Shaping a nanobody against ribose-5-phosphate isomerase

A protein surface that mixes charged and greasy side chains poses a double problem. A binder has to cover the nonpolar parts closely, yet any charge it buries needs a partner to replace the water pushed aside. The site here, on ribose-5-phosphate isomerase from Oceanirhabdus, is such a surface: its helices present lysines and glutamates alongside leucines and aromatic rings.

The target sequence, which may be one domain of the protein: MKLNYENVINTICHMKNIEREKLEEILKDRELKYLSLLILKKYNCLELEKIKGDFKINTKRTLKYNENKAEEKFLVNYNFREKYFHMDQEIIKKD

The starting binder, a 123-residue nanobody: QVQLVESGGGLAQAGGSLRLSCAASGRTEEINLMAWFRQPPGKEREFVAAGRWSDGQTYYADSVKGRFTISRDNAKNTVYLQMNSLKPEDTAVYYCAAVNIHRMTPSSDPFYWGQGTQVTVSS

The two are predicted to dock like this:
């Protein structure tokens, strides 16, 4: 089954033990925001219209900036990479 | 996979320059980024610089910004690291890495590594 935006988001909420309505608040945590953006990009679910409400990213330019910052953190930070791989494993399990 | 071959390491004086090269071969169409990491004596491997294949976006560790420049040969699968204003703290084994963070399997390692090239900067 091909993953879509809501499938990925619901798995993230499940991993963090939060209700979907709380997602915007927890995405203020920069680490989780960046992990989520990288996962969404991996599964080709990173669409501006869908992420505006949840991520408060309103333009393609701002989205690109956040994607680049997430990629930089992935390159620099070993613990961030480990969290990315863990999140990815949970996404694959739910698929 | 992908095979990576580094060259250009060696001995330099503080303030000097070296240029590292990394040639990629094999299934290079899967590469998203080419990167340099380094491992100083007695320390963990750390990120140095990277370049994204598709659009040329670059990233640098704070410790090398303004001194090191990553570039690539558009005609070849080769990335370079120009290292200027070298300091003794730059002494390390430098590793080329190819990154594909779009792999879909949970056990995949997104990094392919070269063998490393020694850079030694004396005071």
């Amino acid at each position: 089954m091909k993953l879509n935006y809501e499938n990925v988001i619901n798995t993230i909420c499940h991993m963090k033990n939060i209700e979907r309505e709380k997602l915007e608040e927890i995405l203020k945590d920069r680490e989780l925001k960046y992990l989520s953006l990288l996962i969404l990009k991996k599964y080709n679910c990173l669409e501006l219209e869908k992420i505006k409400g949840d991520f408060k990213i309103n333009t393609k330019r701002t989205l690109k900036y956040n994607e680049n910052k997430a990629e930089e953190k992935f390159l620099v930070n070993y613990n961030f990479r480990e969290k990315y791989f863990h999140m990815d494993q949970e996404i694959i399990k739910k698929d | 996979q992908v095979q990576l071959v580094e060259s250009g390491g060696g001995l330099a004086q503080a303030g000097g320059s070296l240029r590292l090269s990394c040639a990629a071969s094999g299934r290079t169409e899967e590469i998203n980024l080419m990167a340099w990491f380094r491992q100083p004596p007695g320390k963990e491997r750390e990120f140095v610089a990277a370049g994204r294949w598709s659009d040329g976006q670059t990233y640098y560790a704070d410790s090398v910004k303004g001194r090191f420049t990553i570039s690539r040969d558009n005609a070849k699968n080769t990335v370079y690291l120009q290292m200027n204003s070298l300091k003794p703290e730059d002494t390390a084994v430098y590793y080329c890495a190819a990154v594909n963070i779009h792999r879909m399997t949970p056990s995949s390692d997104p990094f392919y590594w070269g063998q490393g090239t020694q850079v030694t900067v004396s005071s």

Residues are numbered sequentially along each chain, without an antibody numbering scheme. Every structure and every shift in binding described here comes from computation, not experiment. Each round mutates the current lead and is judged against it, beginning with the starting nanobody.

Round 1. T105S, in the binder's CDR3 loop, leaves predicted binding essentially unchanged. Thr105 only grazes the target's Lys42, and serine, which keeps the hydroxyl but lacks the methyl, does the same. The binder's Met104 picks up a backbone hydrogen bond to Lys42, to no clear benefit. The starting design remains the lead.

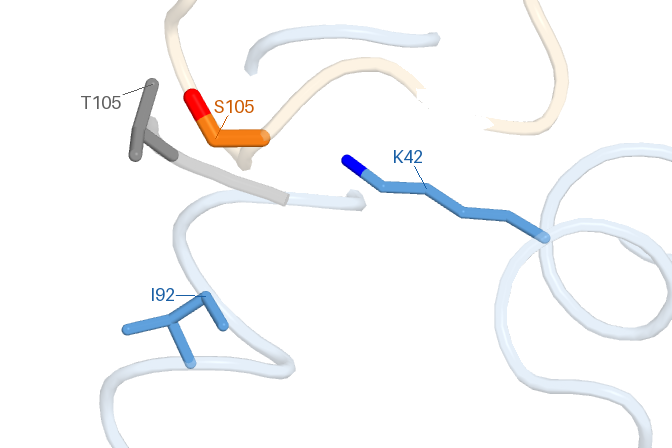
T105S near the target's Lys42 and Ile92, with the old side chain in gray, the new one in orange and target residues in blue. These views use one predicted model apiece and draw its polar contacts as dashes; a bond that most other predictions lack is treated as absent in the text.

Round 2. With Y59R in CDR2 and P106A in CDR3, the design ranks far lower. The binder's Tyr59 lies against the target's Asn68, Glu71, Glu72 and Leu75 and hydrogen-bonds to Glu71, while Pro106 merely brushes Gln89 and Ile92. The variant has no reliable bound structure. Arginine might seem suited to the glutamates, but it probably cannot replace the ring's broad packing surface. Losing the proline may also matter.

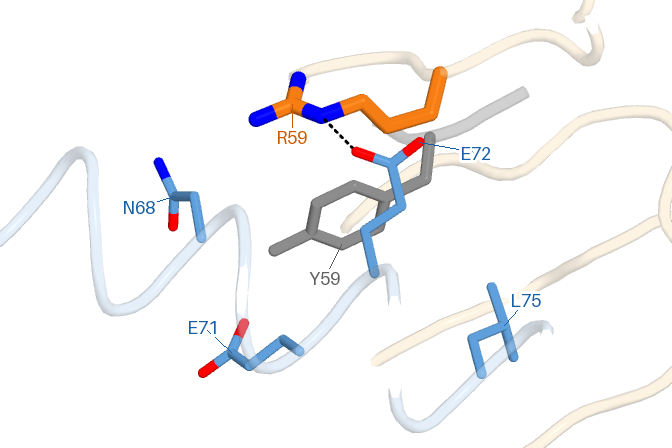
Y59R with the target's Asn68, Glu71, Glu72 and Leu75.

Round 3. R52Y, alone in CDR2, is far inferior by the score. The binder's Arg52 forms a salt bridge with the target's Glu71 and a hydrogen bond to Asn68, although it sits near the like charge of Lys64. With tyrosine, no convincing complex emerges. The arginine's polar pairings appear to be worth much more than any relief from that repulsion.

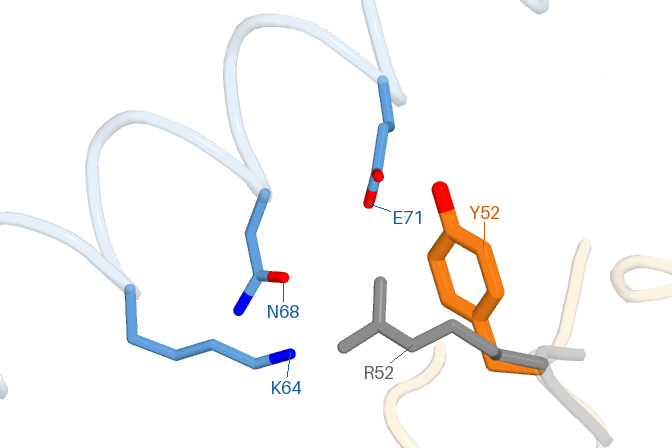
R52Y with the target's Lys64, Asn68 and Glu71.

Round 4. A50W in CDR2 and P110F in CDR3 together sharply reduce predicted binding. The binder's Ala50 just reaches the target's Leu75, and Pro110 rests on Phe85. Large aromatics could in principle cover more of these nonpolar residues, but the variant cannot be placed with confidence. Crowding is a plausible cause, as is a change in loop shape, and either mutation could be responsible.

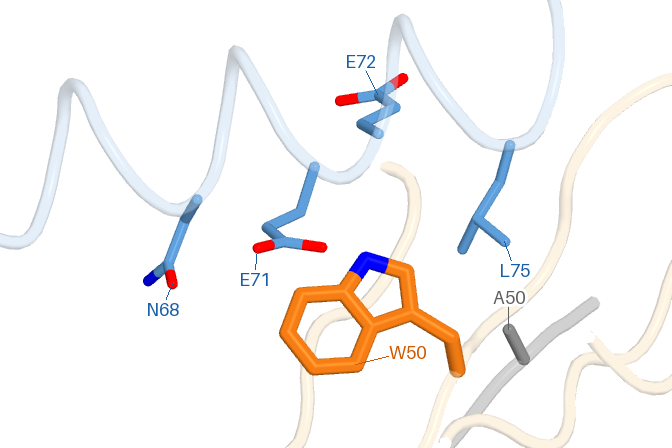
A50W with the target's Asn68, Glu71, Glu72 and Leu75.

Round 5. The variant carrying L33F in CDR1 and T105S is predicted to bind more weakly. The binder's Phe33 packs against the target's Glu71 and Leu75, as the leucine does, and Ser105 makes no lasting contact. Elsewhere, the binder's Met104 gains packing on Ile92, but its Gln57 loses a hydrogen bond to Asn68. Since T105S alone is neutral on this lead, suspicion falls on the larger ring, which may nudge CDR2 out of position.

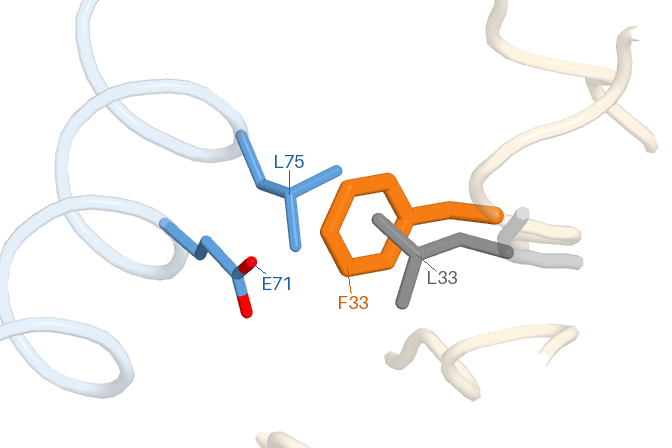
L33F with the target's Glu71 and Leu75.

Round 6. D109P, in CDR3, improves predicted binding. Neither aspartate nor proline holds a steady contact with the target here. The gains appear elsewhere: the binder's Ala50 now packs on the target's Leu75, and its Ile101 on Tyr84. Proline restricts the backbone, so it may steady the loop just ahead of Pro110 and Phe111, although removing a negative charge could also contribute. This design becomes the current lead.

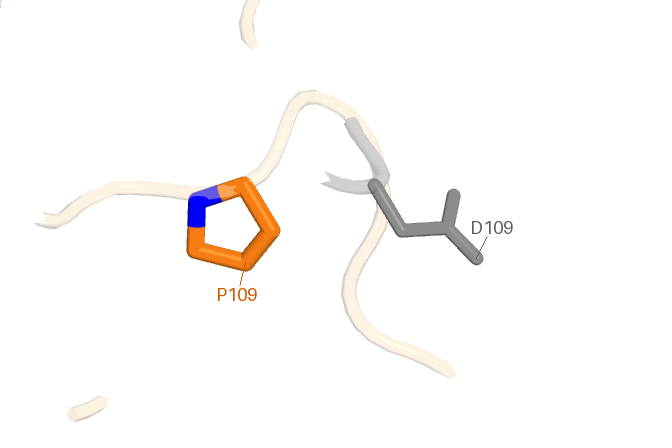
D109P, with no target residue close enough to be drawn.

Round 7. Combining V99T and F111Q, both in CDR3, gives a design that ranks far lower. The binder's Val99 lightly touches the target's Phe74 and Leu75, and Phe111 packs against Phe74 and Arg81. No dependable pose is found for the variant. Both mutations bring polar groups to a largely greasy patch, which probably makes it costlier to bury, but their effects cannot be separated.

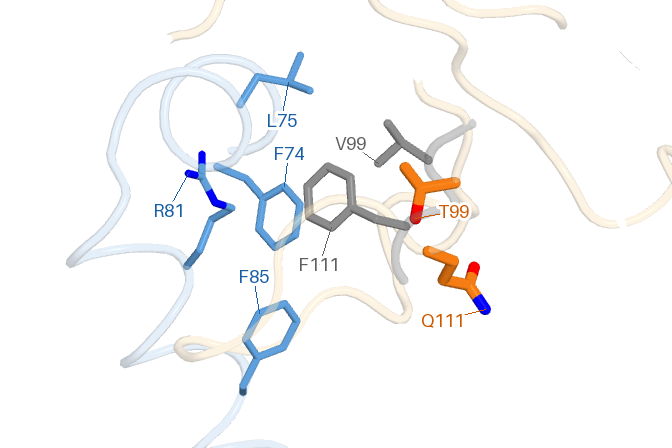
F111Q and V99T, laid onto the earlier design's pose, with the target's Phe74, Leu75, Arg81 and Phe85.

Round 8. Predicted binding is greatly reduced by Y59I with P110R. Of the target residues that the binder's Tyr59 covers, isoleucine keeps only Glu72, and the hydrogen bond to Glu71 disappears. Arg110 still lies on the target's Phe85, as the proline does. The binder's Leu33 also loses packing on Glu71, Ala50 leaves Leu75, and Asp55 gives up its salt bridge with Lys64. The pattern suggests that the tyrosine supports its neighbours, though Arg110 may share the blame.

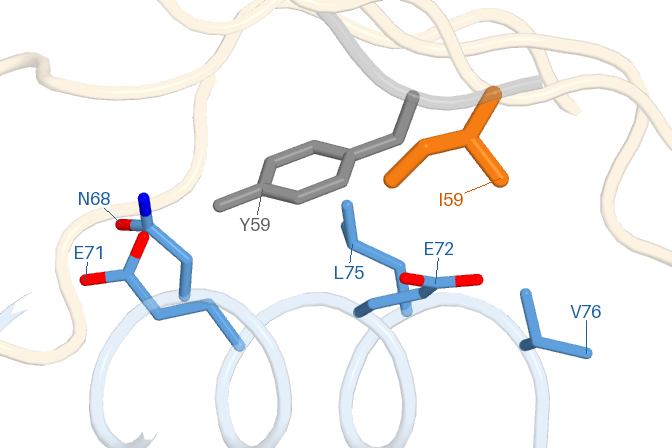
Y59I with the target's Asn68, Glu71, Glu72, Leu75 and Val76.

Round 9. L33Q and P110I yield a variant predicted to bind much more weakly. Locally, little looks amiss: the binder's Gln33 keeps the packing on the target's Glu71 and Leu75 and adds a hydrogen bond to Glu71, while Ile110 still meets Phe85. However, the binder's Ile101 loses its backbone hydrogen bond to Tyr84, His102 comes off Lys41, and Arg52 ends up near that lysine's positive charge. One or both mutations seem to unseat CDR3, at a cost the new hydrogen bond does not repay.

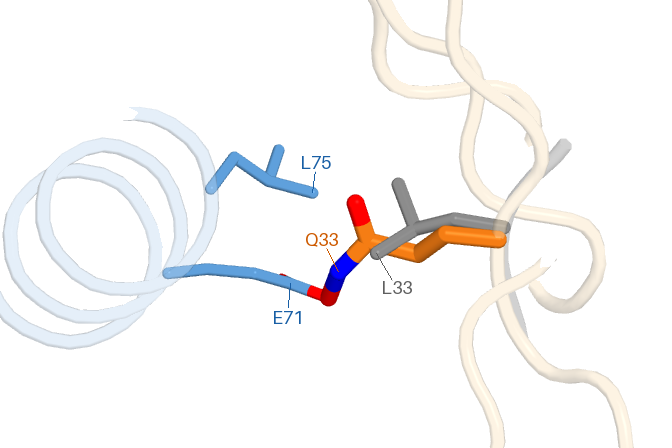
L33Q with the target's Glu71 and Leu75.

Round 10. M104L, in CDR3, ranks about level with the current lead. In that lead, the binder's Met104 barely reaches the target's Lys42, whereas leucine packs against both Lys42 and Tyr43. Meanwhile the binder's Ile101 loses its packing on Tyr84, so the gain and loss may cancel. Methionine stays.

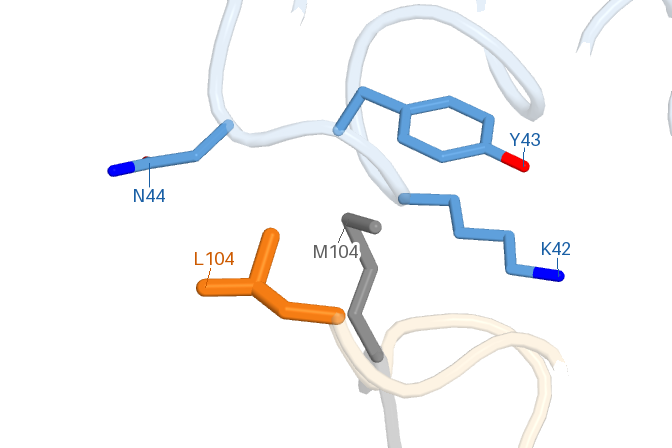
M104L with the target's Lys42, Tyr43 and Asn44.

Round 11. After H102W in CDR3, predicted binding is much the same. The binder's His102 packs on the target's Lys41, and tryptophan extends that contact to Lys42. Aromatic rings can lie comfortably along the hydrocarbon stems of lysines, but extra ring area alone seems to buy little here. The lead is unchanged.

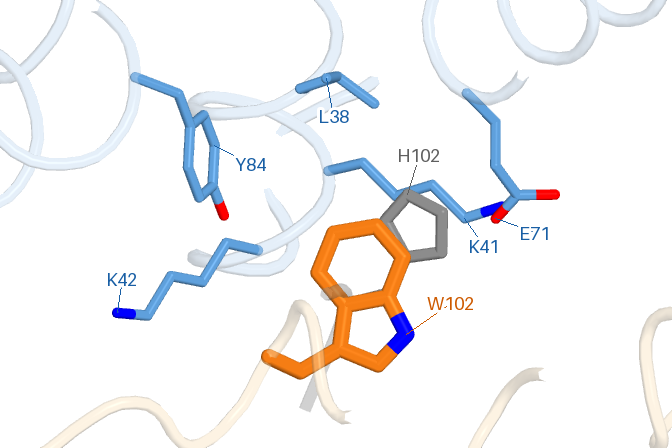
H102W with the target's Leu38, Lys41, Lys42, Glu71 and Tyr84.

Round 12. M104A makes no appreciable difference to the score. The binder's alanine, like its methionine, only skims the target's Lys42. With leucine also neutral, this side chain appears to contribute little in the current lead, and the mutation is not kept.

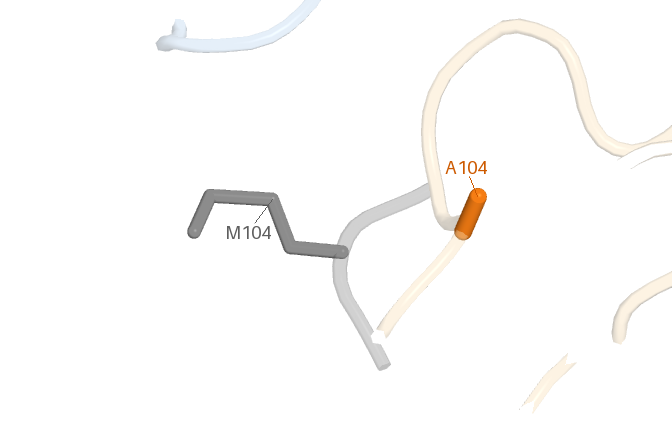
M104A, with the old binder laid onto the new pose and no target residue near enough to be drawn.

Round 13. The pair L33A and H102F is far inferior by the score. The binder's Phe102 packs on the target's Lys41 and Lys42, much as tryptophan does. Ala33, however, loses Glu71 and scarcely reaches Leu75. In CDR2, the binder's Gln57 lets go of Asn68, and Tyr59 loses its hydrogen bond to Glu71. Shrinking Leu33 may deprive that loop of support, though neither mutation is tested alone.

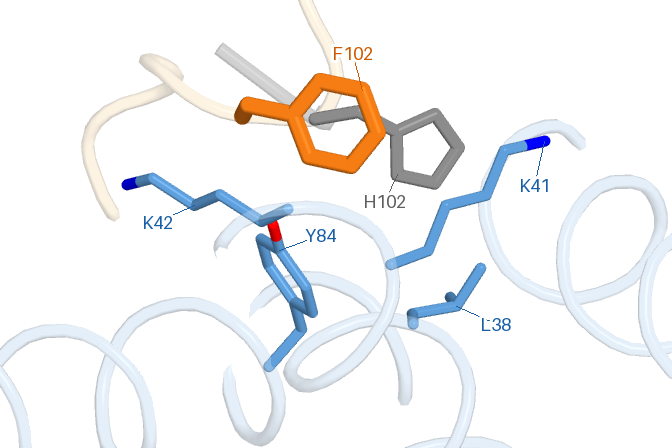
H102F, with the old binder laid onto the new pose, beside the target's Leu38, Lys41, Lys42 and Tyr84.

Round 14. With N32D in CDR1 and T105S, the nanobody is predicted to bind more tightly. The binder's Asn32 is only just in touch with the target's Glu71 in the current lead, and neither Asp32 nor Ser105 makes a steady contact. The fit shifts instead: the binder's Ile101 and His102 gain packing on Leu38, while Leu33 comes away from Glu71 and Leu75. The contacts do not explain how the mutations cause this. T105S is neutral in round 1, which hints at Asp32, but that test uses an earlier lead. Both mutations join Pro109 in the new lead.

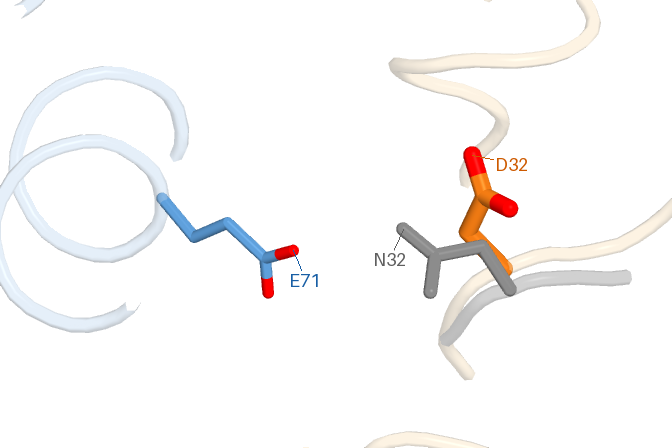
N32D with the target's Glu71.

Round 15. A50K together with F111V ranks far lower. In the current lead, the binder's Ala50 packs on the target's Leu75, and Phe111 on Phe74 and Arg81. The variant yields no trustworthy complex. Lysine puts a long, charged chain where a methyl group fits, and valine removes much of the surface offered to Phe74, so either could account for the drop.

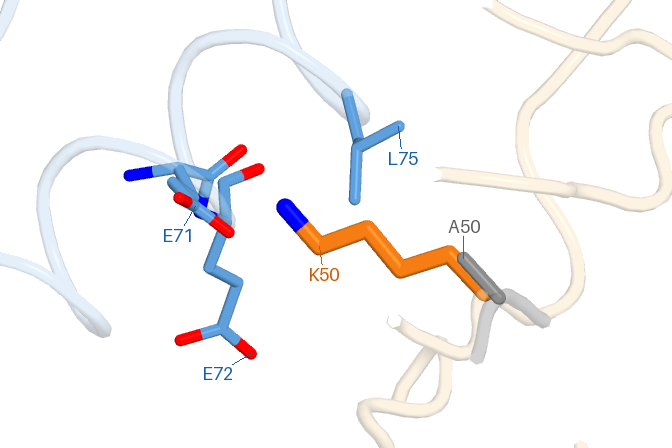
A50K, laid onto the earlier design's pose, with the target's Glu71, Glu72 and Leu75.

Round 16. H102Y is superior by the score. By now the binder's His102 packs on the target's Leu38 and Lys41 and hydrogen-bonds to Glu71. Tyrosine preserves all of this and adds packing on Lys42 and Glu71, while the binder's Val99 settles against Phe74. Tryptophan also reaches Lys42, on an earlier lead, without a gain, so the advantage probably lies in combining a ring with a hydroxyl placed to meet the glutamate. Tyr102 is carried into the new lead.

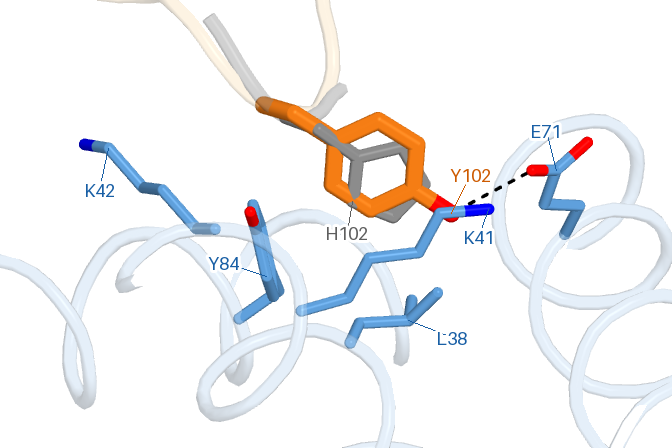
H102Y with the target's Leu38, Lys41, Lys42, Glu71 and Tyr84.

Round 17. Predicted binding holds roughly steady with I101M, in CDR3. The binder's Ile101 packs on the target's Glu71, Phe74 and Tyr84. Methionine trades the Tyr84 packing for Leu38, while the binder's Val99 loses its packing on Phe74 and Leu75. The hydrogen bond to Tyr84 survives, as befits one made through the backbone. Either nonpolar side chain seems to serve, and the lead keeps isoleucine.

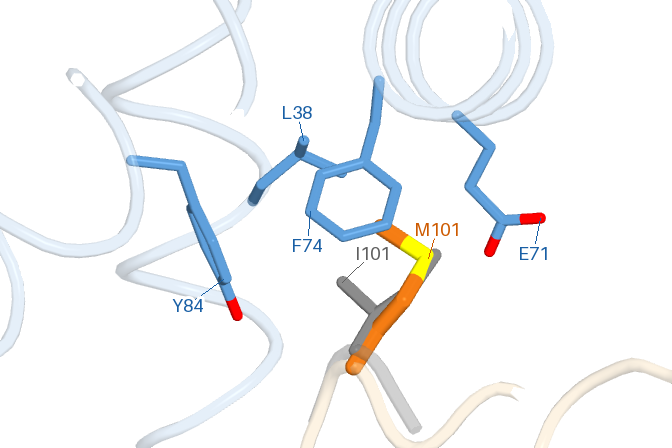
I101M with the target's Leu38, Glu71, Phe74 and Tyr84.

Round 18. Y102S reduces predicted binding. The binder's Ser102 barely meets the target's Lys42, giving up the tyrosine's packing on Leu38, Lys41, Lys42 and Glu71 along with its hydrogen bond to Glu71. The binder's Leu33 regains packing on Glu71, which does not compensate. A hydroxyl seems to be of little use here without a ring to carry it across the gap, so tyrosine stays.

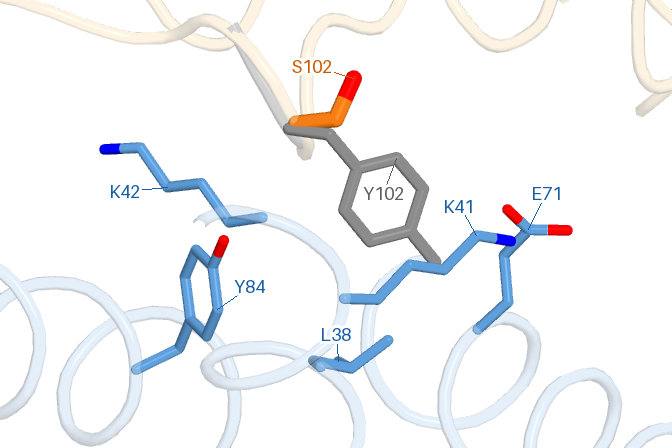
Y102S with the target's Leu38, Lys41, Lys42, Glu71 and Tyr84.

The best design overall is the lead from round 16, carrying N32D, H102Y, T105S and D109P. It ranks far higher than the starting nanobody, and its interface is modelled with confidence.

Its sequence: QVQLVESGGGLAQAGGSLRLSCAASGRTEEIDLMAWFRQPPGKEREFVAAGRWSDGQTYYADSVKGRFTISRDNAKNTVYLQMNSLKPEDTAVYYCAAVNIYRMSPSSPPFYWGQGTQVTVSS

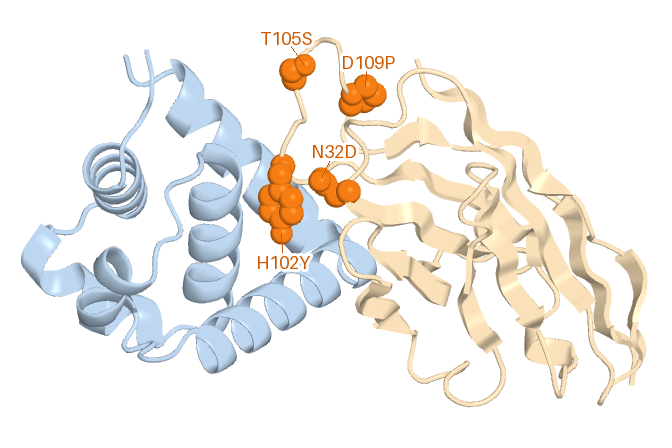
The whole final complex, with the target in pale blue, the binder in pale orange and the side chains that differ from the start as orange spheres.

What does this target want from a binder? The predictions favor surrounding its Glu71 with polar partners: a salt bridge from the binder's Arg52 and hydrogen bonds from Tyr59 and Tyr102. Those tyrosines also supply broad packing surfaces, with Tyr102 reaching across Leu38, Lys41 and Lys42. Nearby, the binder's Gln57 hydrogen-bonds to Asn68, and its Asp55 pairs with Lys64.

For the target's Phe74, Leu75, Val76, Tyr84 and Phe85, the predictions favor nonpolar cover. The binder provides it through the rings of framework Phe47 and CDR3 Phe111, a small Ala50, Val99, Pro110, and isoleucine or methionine at 101. Proline at 109 and the Asp32 and Ser105 pair are favored without steady contacts of their own. Position 104 tolerates leucine or alanine in an earlier lead, though Met104 packs on Tyr84, Phe85 and Asp88 in the final model.

The clearest changes to avoid are trading Arg52 for tyrosine and cutting Tyr102 down to serine. The predictions also disfavor bulk or charge at 50, a polar residue at 99, and replacing Leu33, Tyr59, Pro110 or Phe111, although that evidence comes from paired mutations and is less certain for any single position.